Researcher: The target is an ABM domain-containing protein from Rhodobacterales: MAQMMNCIKFKPKAGSHDALYKAIAIYLRDYPLPETVRLSAHDIGDGEHALIGFWGDLEDLADVLSNRIDNRFSDVIKPFVTPYPSGDEFQSFSGPGIDYNAFLESDD

The starting binder is a nanobody, numbered sequentially along its chain: QVQLVETGGGLVQAGGSLRLSCATSGFTSKLYAQGWYRQAPGKERELVASITTGGRIRYADSVKGRFTISRDNAKNTISLEMNSLKPDDTAVYYCNIIDISLFDQINWGQGTQVTVSS

Backbone model:
Amino acid sequence: MAQMMNCIKFKPKAGSHDALYKAIAIYLRDYPLPETVRLSAHDIGDGEHALIGFWGDLEDLADVLSNRIDNRFSDVIKPFVTPYPSGDEFQSFSGPGIDYNAFLESDD
Amino acid sequence: QVQLVETGGGLVQAGGSLRLSCATSGFTSKLYAQGWYRQAPGKERELVASITTGGRIRYADSVKGRFTISRDNAKNTISLEMNSLKPDDTAVYYCNIIDISLFDQINWGQGTQVTVSS
């Protein structure tokens, strides 16, 4: 079964680390994700952090996003981040998983 | 630049039918969900129906059995067929497209008014 990965990158403002992650924790407590989701935050260097989620499939992620149109996660993090030169507060990407172990079946 | 254009709104008598269409242009992601939402005066915008890339369809309980969402990939259009309309269905109806490859990014249409008279 292919997982969906969703990742957002952002640049926390200096001195905002604790307030940012408290706001994230409160949001996720108040708007819980499905139990099949694994979510983690990472310092990826050069002043950037990443919030990475692994979802059971496209339908799980689509369901959450379709029902959360007015209480968007991006609105929670905006006060605590410095925008990229594009003006965007965060950059994001998503994609289905690739099961690389499935390719062992083709190596005889 | 993603654009969504709703058409098909109007005034209709209770019990009548209406078909909304939403044409999408400029959207290039292959991982998305599309939906119809509505907002009545003084109320929050609510999901009416949604359809994903994989074809899963969901409806709000208040419209199940009366409304049908469909998608025509050749025309880049989703539609909402609304039957057995009630005055409580009066609202501005919006279509959207959510780019799942870009977490939390939503593109909205301008909205089309549906008014159901008693």

Modeller: Every structure and outcome here is a computed view of the interface, not a laboratory measurement.

Researcher: The first swap in the binder is isoleucine 98 to valine, in CDR3. The isoleucine rests against the target's helical Leu65 and Ser66. What happens?

Modeller: Predicted binding is reduced, and the variant cannot be placed reliably on the target. Valine is one carbon smaller, so it may fall short of filling the space against that helix.

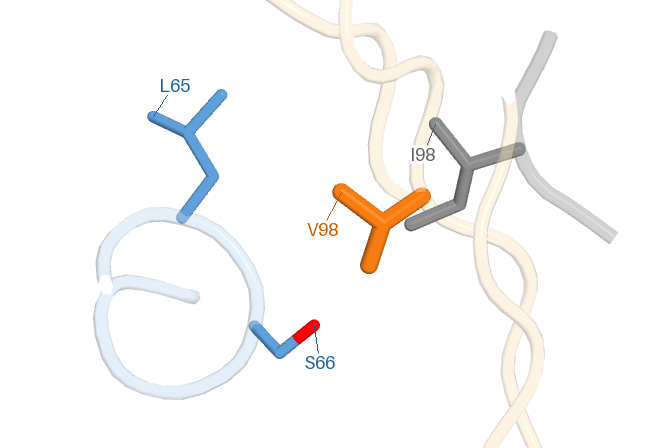
Isoleucine 98 to valine, with the old side chain in gray, the new one in orange, and target Leu65 and Ser66 in blue. Dashes in these pictures mark polar contacts in a single prediction; only those that persist from model to model count as bonds in the text.

Researcher: What about leucine 31 to glycine, in CDR1? The leucine only grazes target Ser94.

Modeller: That is predicted to diminish binding. No dependable pose emerges, and so faint a contact hardly explains the loss. Glycine may make the loop too flexible.

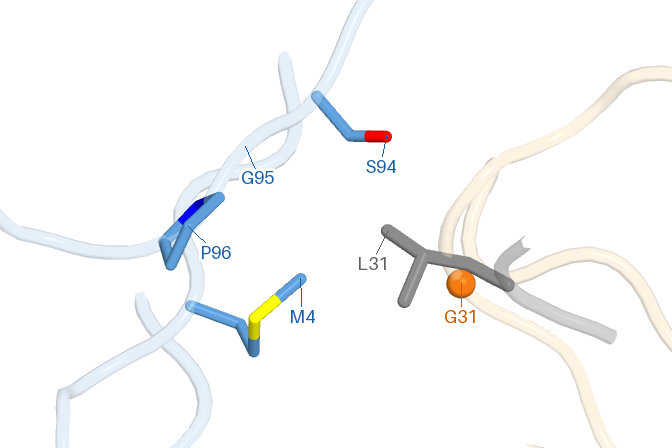
Leucine 31 to glycine, with target Met4, Ser94, Gly95 and Pro96.

Researcher: Asn96, in CDR3, brushes Ile69 in a target loop. How does asparagine 96 to isoleucine fare?

Modeller: Predicted binding drops, and the new contacts are uncertain. Pairing two hydrophobic side chains sounds attractive, but the asparagine may help shape the base of CDR3.

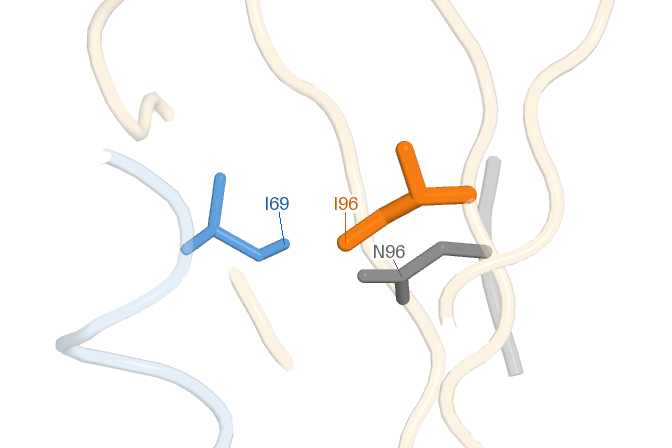
Asparagine 96 to isoleucine, beside target Ile69.

Researcher: Take serine 101 to threonine with leucine 102 to serine. In CDR3, Ser101 skims the target strand from Ser92 to Ser94, and Leu102 just reaches target Ser92.

Modeller: Predicted binding is essentially unchanged, so neither is kept. Thr101 makes a backbone hydrogen bond to target Ser94, which Ser102 grazes. Binder Ile100 loses its own backbone bond to that serine but gains contact with target Leu65, while binder Ile98 leaves target Ser66. The gains and losses plausibly cancel.

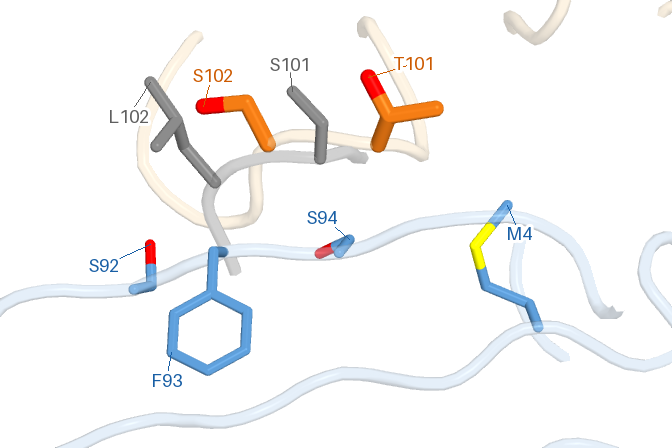
Serine 101 to threonine and leucine 102 to serine, with target Ser92, Phe93 and Ser94.

Researcher: Asp104, in CDR3, lies against target Arg72, making a salt bridge and a backbone hydrogen bond, and also hydrogen-bonds to target Ser74. What does aspartate 104 to tyrosine do?

Modeller: It is predicted to diminish binding, leaving no trustworthy pose. A bulky, neutral ring probably fits poorly into the polar network around the small, charged aspartate.

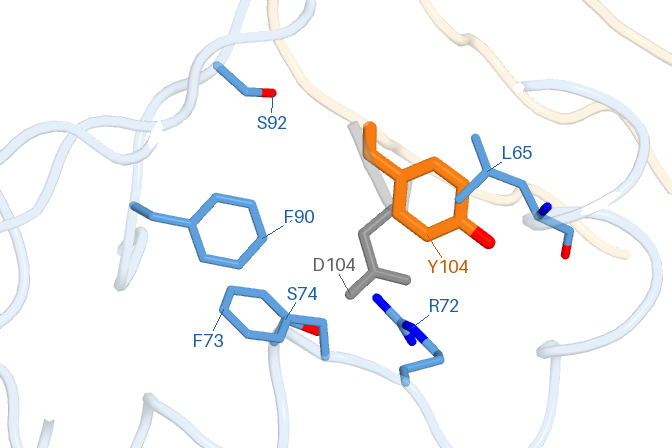
Aspartate 104 to tyrosine, laid onto the earlier pose near target Arg72, Phe73 and Ser74.

Researcher: Suppose aspartate 104 to leucine comes with arginine 56 to asparagine. The aspartate has those same contacts, while Arg56, in CDR2, leans on target Glu59 and forms a salt bridge with target Asp63.

Modeller: Predicted binding is greatly reduced, with no clear placement. Both swaps remove a charge that complements the target, which may be the cause, but their shares cannot be separated.

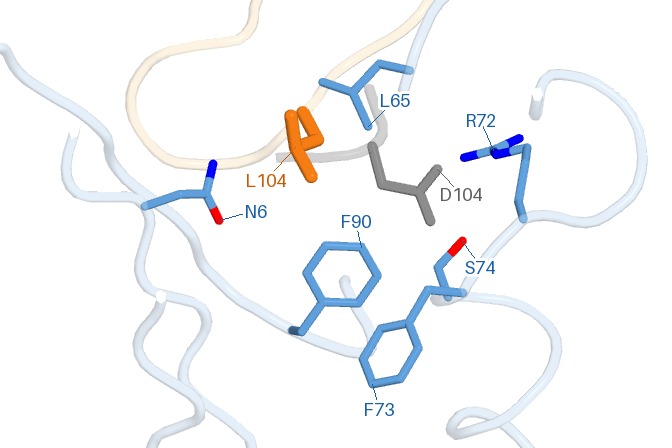
Aspartate 104 to leucine, overlaid on the earlier pose with target Arg72, Phe73 and Ser74.

Researcher: And leucine 31 to valine with arginine 56 to tyrosine? The leucine is the one brushing target Ser94, and the arginine meets target Glu59 and Asp63.

Modeller: This pair is predicted to diminish binding sharply, and its contacts are unresolved. Both variants lacking Arg56 fare badly, suggesting that the acidic patch favors a positive charge, though each also alters another sensitive position.

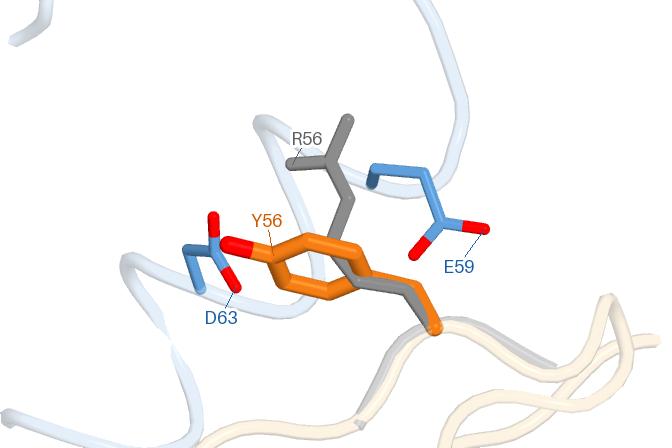
Arginine 56 to tyrosine, placed on the earlier pose beside target Glu59 and Asp63.

Researcher: Staying with that light contact on target Ser94, what comes of leucine 31 to proline alone?

Modeller: Predicted binding is reduced, without a settled pose. Proline restricts the backbone and glycine frees it, yet both lose. Perhaps the leucine side chain itself supports the shape of CDR1.

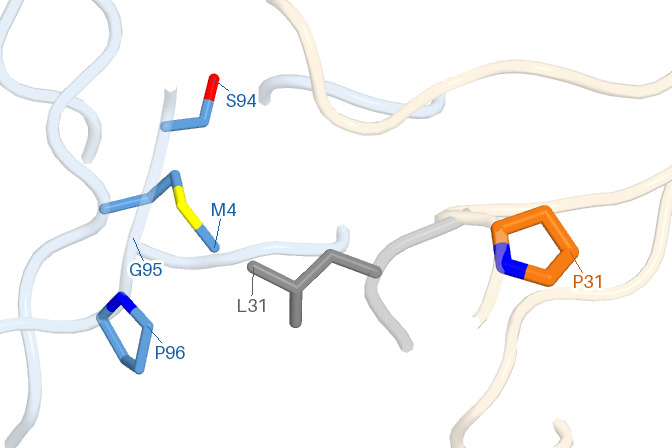
Leucine 31 to proline, laid onto the earlier pose near target Met4, Ser94, Gly95 and Pro96.

Researcher: Next is glycine 54 to histidine with isoleucine 98 to glutamine. Gly54, in CDR2, scarcely meets target Glu59, and Ile98 sits on target Leu65 and Ser66.

Modeller: Predicted binding falls steeply, and the binder has no reliable position. A polar glutamine probably suits the target's leucine poorly, although the added bulk of histidine could also contribute.

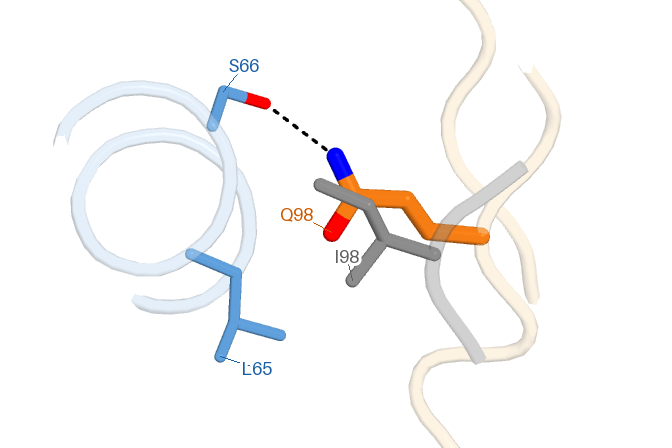
Isoleucine 98 to glutamine, with target Leu65 and Ser66.

Researcher: How about asparagine 96 to aspartate, where the asparagine lightly touches target Ile69?

Modeller: The swap is predicted to diminish binding, again with uncertain contacts. Aspartate keeps the shape but adds charge. Since isoleucine also loses, this position may need a neutral, polar side chain.

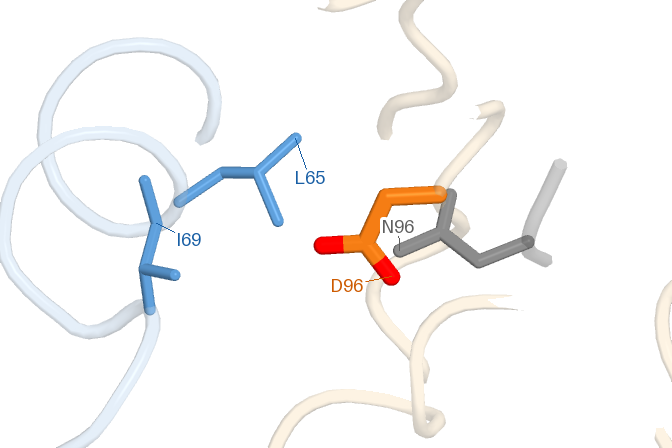
Asparagine 96 to aspartate, near target Leu65 and Ile69.

Researcher: Consider serine 50 to alanine with isoleucine 98 to leucine. Ser50, in CDR2, grazes target Ser66, while Ile98 covers both that serine and target Leu65.

Modeller: Predicted binding holds about level, so the starting nanobody remains the best design so far. Ala50 makes no lasting contact, Leu98 keeps only target Leu65, and binder Asp104 loses its salt bridge. Unlike valine or glutamine, leucine preserves both size and hydrophobicity, which may be why it is tolerated.

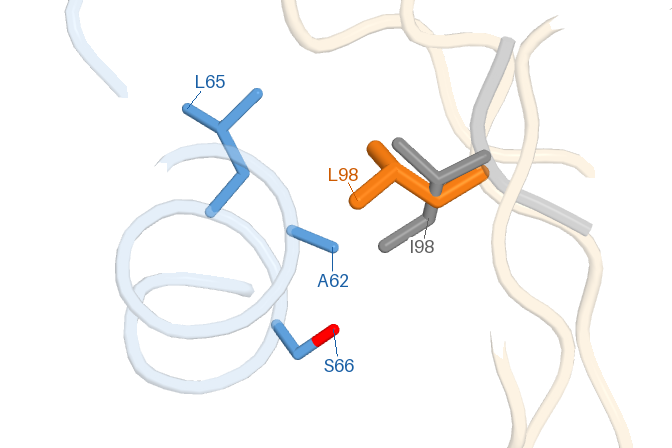
Isoleucine 98 to leucine, with target Ala62, Leu65 and Ser66.

Researcher: What does leucine 102 to lysine do? That CDR3 leucine makes only glancing contact with target Ser92.

Modeller: It is predicted to boost binding, and this becomes the best design so far. Lys102 forms a backbone hydrogen bond to target Ser92. That bond does not use the charge, so the water-friendly lysine may help indirectly, letting the loop settle against the strand.

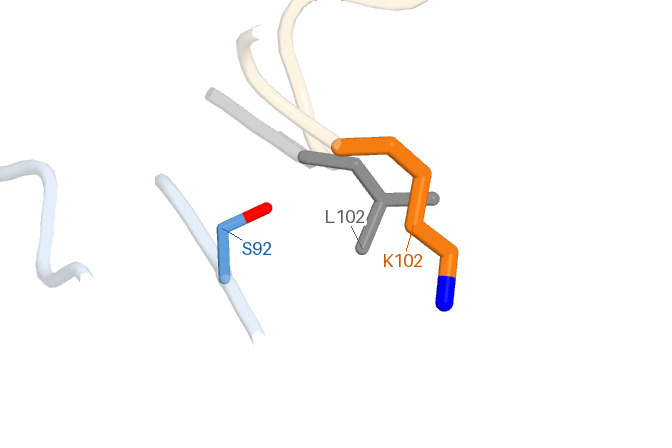
Leucine 102 to lysine, beside target Ser92.

Researcher: With Lys102 in place, what about arginine 58 to asparagine? This CDR2 arginine lies against target Asp63 in a salt bridge.

Modeller: Predicted binding is much the same, and the arginine stays. Asn58 hydrogen-bonds to target Asp63, and binder Arg56 gains a hydrogen bond to the backbone of target Glu59. Together these may offset the lost charge pair.

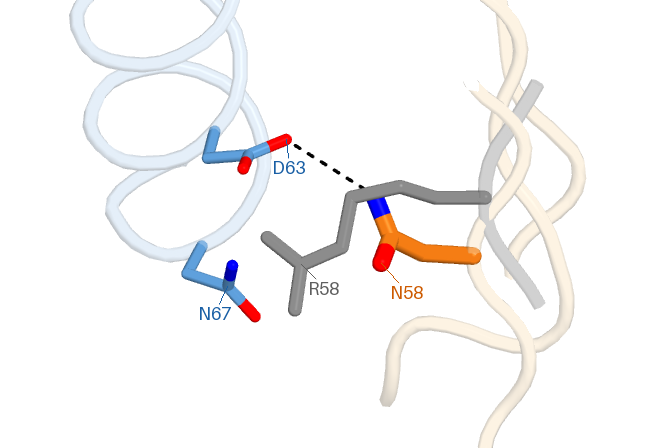
Arginine 58 to asparagine, with target Asp63 and Asn67.

Researcher: In the best design so far, Gly54 just brushes target Leu58. How does glycine 54 to threonine turn out?

Modeller: Predicted binding is improved, and the swap is carried forward. Thr54 hydrogen-bonds to target Glu59. A small side chain bearing a hydroxyl seems well suited to this acidic spot on the helix.

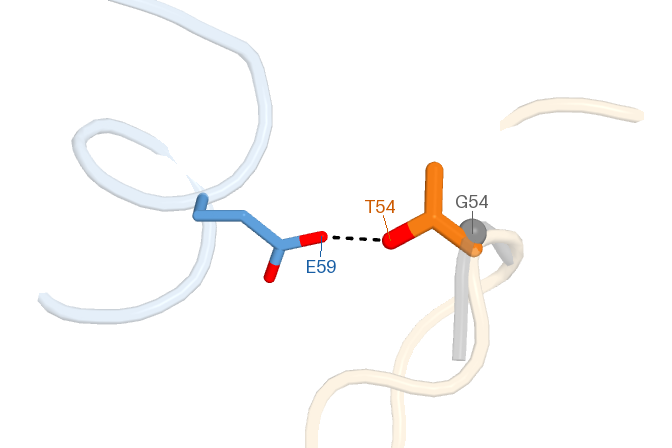
Glycine 54 to threonine, beside target Glu59.

Researcher: Now phenylalanine 103 to leucine with isoleucine 106 to tyrosine, both in CDR3. Phe103 nestles among target Asn6, Ile8, Leu61, Leu65 and Phe90, and Ile106 lies on target Ile69 and Arg72.

Modeller: Together they are predicted to diminish binding. Leu103 retains only target Ile8, Leu65 and Phe90. Tyr106 keeps the isoleucine's partners and hydrogen-bonds to the backbone of target Leu65. Elsewhere, binder Leu31 gains target Met4, and binder Asp104 loses its salt bridge. An underfilled pocket is a plausible cause, but neither swap is isolated.

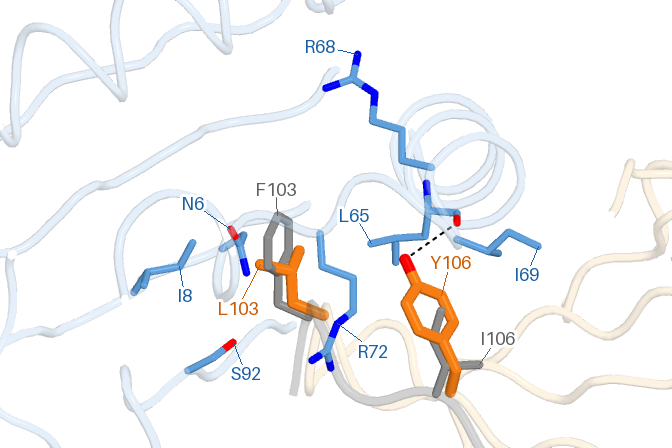
Phenylalanine 103 to leucine and isoleucine 106 to tyrosine, with target Asn6, Ile8, Leu65, Ile69 and Arg72.

Researcher: What of threonine 53 to serine with isoleucine 106 to serine? Thr53, in CDR2, has no consistent target contact, and Ile106 still rests on target Ile69 and Arg72.

Modeller: The pair is predicted to boost binding, and both are kept. Ser53 grazes target Leu58, while Ser106 makes no stable contact. Binder Arg45 gains a salt bridge to target Asp70, Thr54 settles on target Leu58, and Ser101 pairs backbone to backbone with target Phe93. Binder Asp104 gives up its contacts with target Arg72. The benefit may come from this wider resettling, and cannot be assigned to either swap.

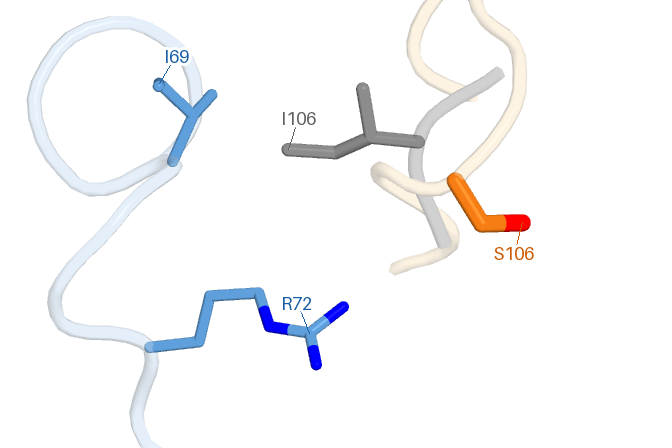
Isoleucine 106 to serine, with target Ile69 and Arg72.

Researcher: And threonine 52 to aspartate with phenylalanine 103 to leucine? Thr52, in CDR2, touches and hydrogen-bonds to target Glu59. Phe103 fills the same pocket, now also reaching target Ser92.

Modeller: Predicted binding is greatly reduced, and no convincing pose remains. The aspartate probably repels the target's glutamate, while leucine may underfill the pocket. Either or both could be responsible.

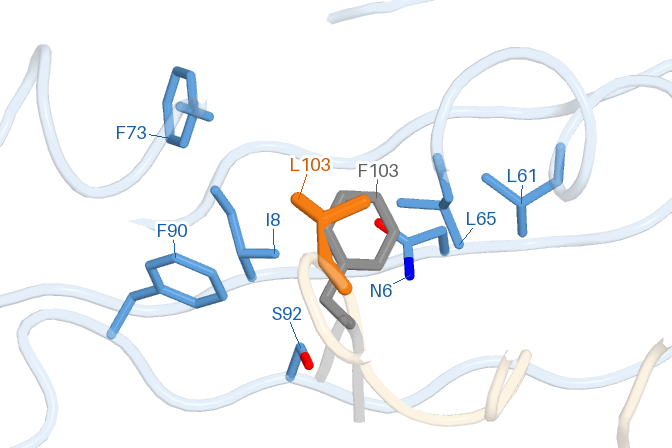
Phenylalanine 103 to leucine, among target Asn6, Ile8, Leu61, Leu65, Phe73 and Phe90.

Researcher: Which design is best overall?

Modeller: It combines threonine 53 to serine, glycine 54 to threonine, leucine 102 to lysine and isoleucine 106 to serine. Predicted binding is greatly improved over the start, with moderate confidence in the modelled interface. Its sequence is: QVQLVETGGGLVQAGGSLRLSCATSGFTSKLYAQGWYRQAPGKERELVASITSTGRIRYADSVKGRFTISRDNAKNTISLEMNSLKPDDTAVYYCNIIDISKFDQSNWGQGTQVTVSS

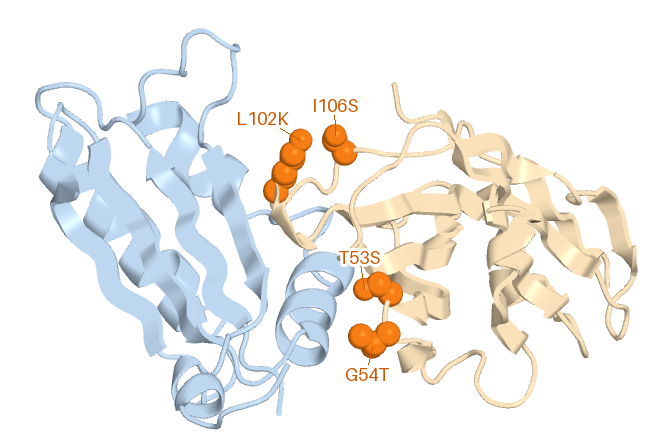
The whole final complex, with the target pale blue, the binder pale orange, and side chains that differ from the start as orange spheres.

Researcher: What does this target want from a binder?

Modeller: The predictions favor a hydrophobic center in CDR3: Phe103 in the pocket around target Ile8, Leu65 and Phe90, with sizeable aliphatic side chains at 98 and 100 against the helix. The backbone of binder Ile100 and Ser101 bonds to the target strand, and Gln105 to the backbone of target Leu65 and Arg68. Framework Tyr37, Arg45 and Trp108 surround target Ile69.

Around that center, they favor hydrogen-bond donors and positive charges facing acidic residues: threonines at 52 and 54 and arginine at 56 for target Glu59, and arginine or asparagine at 58 for target Asp63. Lysine suits binder position 102, and serines at 53 and 106 are favored as a pair.

In the binder, they argue against shrinking Ile98, putting glycine or proline at 31, making Asn96 hydrophobic or acidic, and placing a bulky neutral residue at 104. Less certainly, because the swaps come in pairs, they disfavor an acid at 52, glutamine at 98, and giving up Arg56 or the aromatic ring at 103.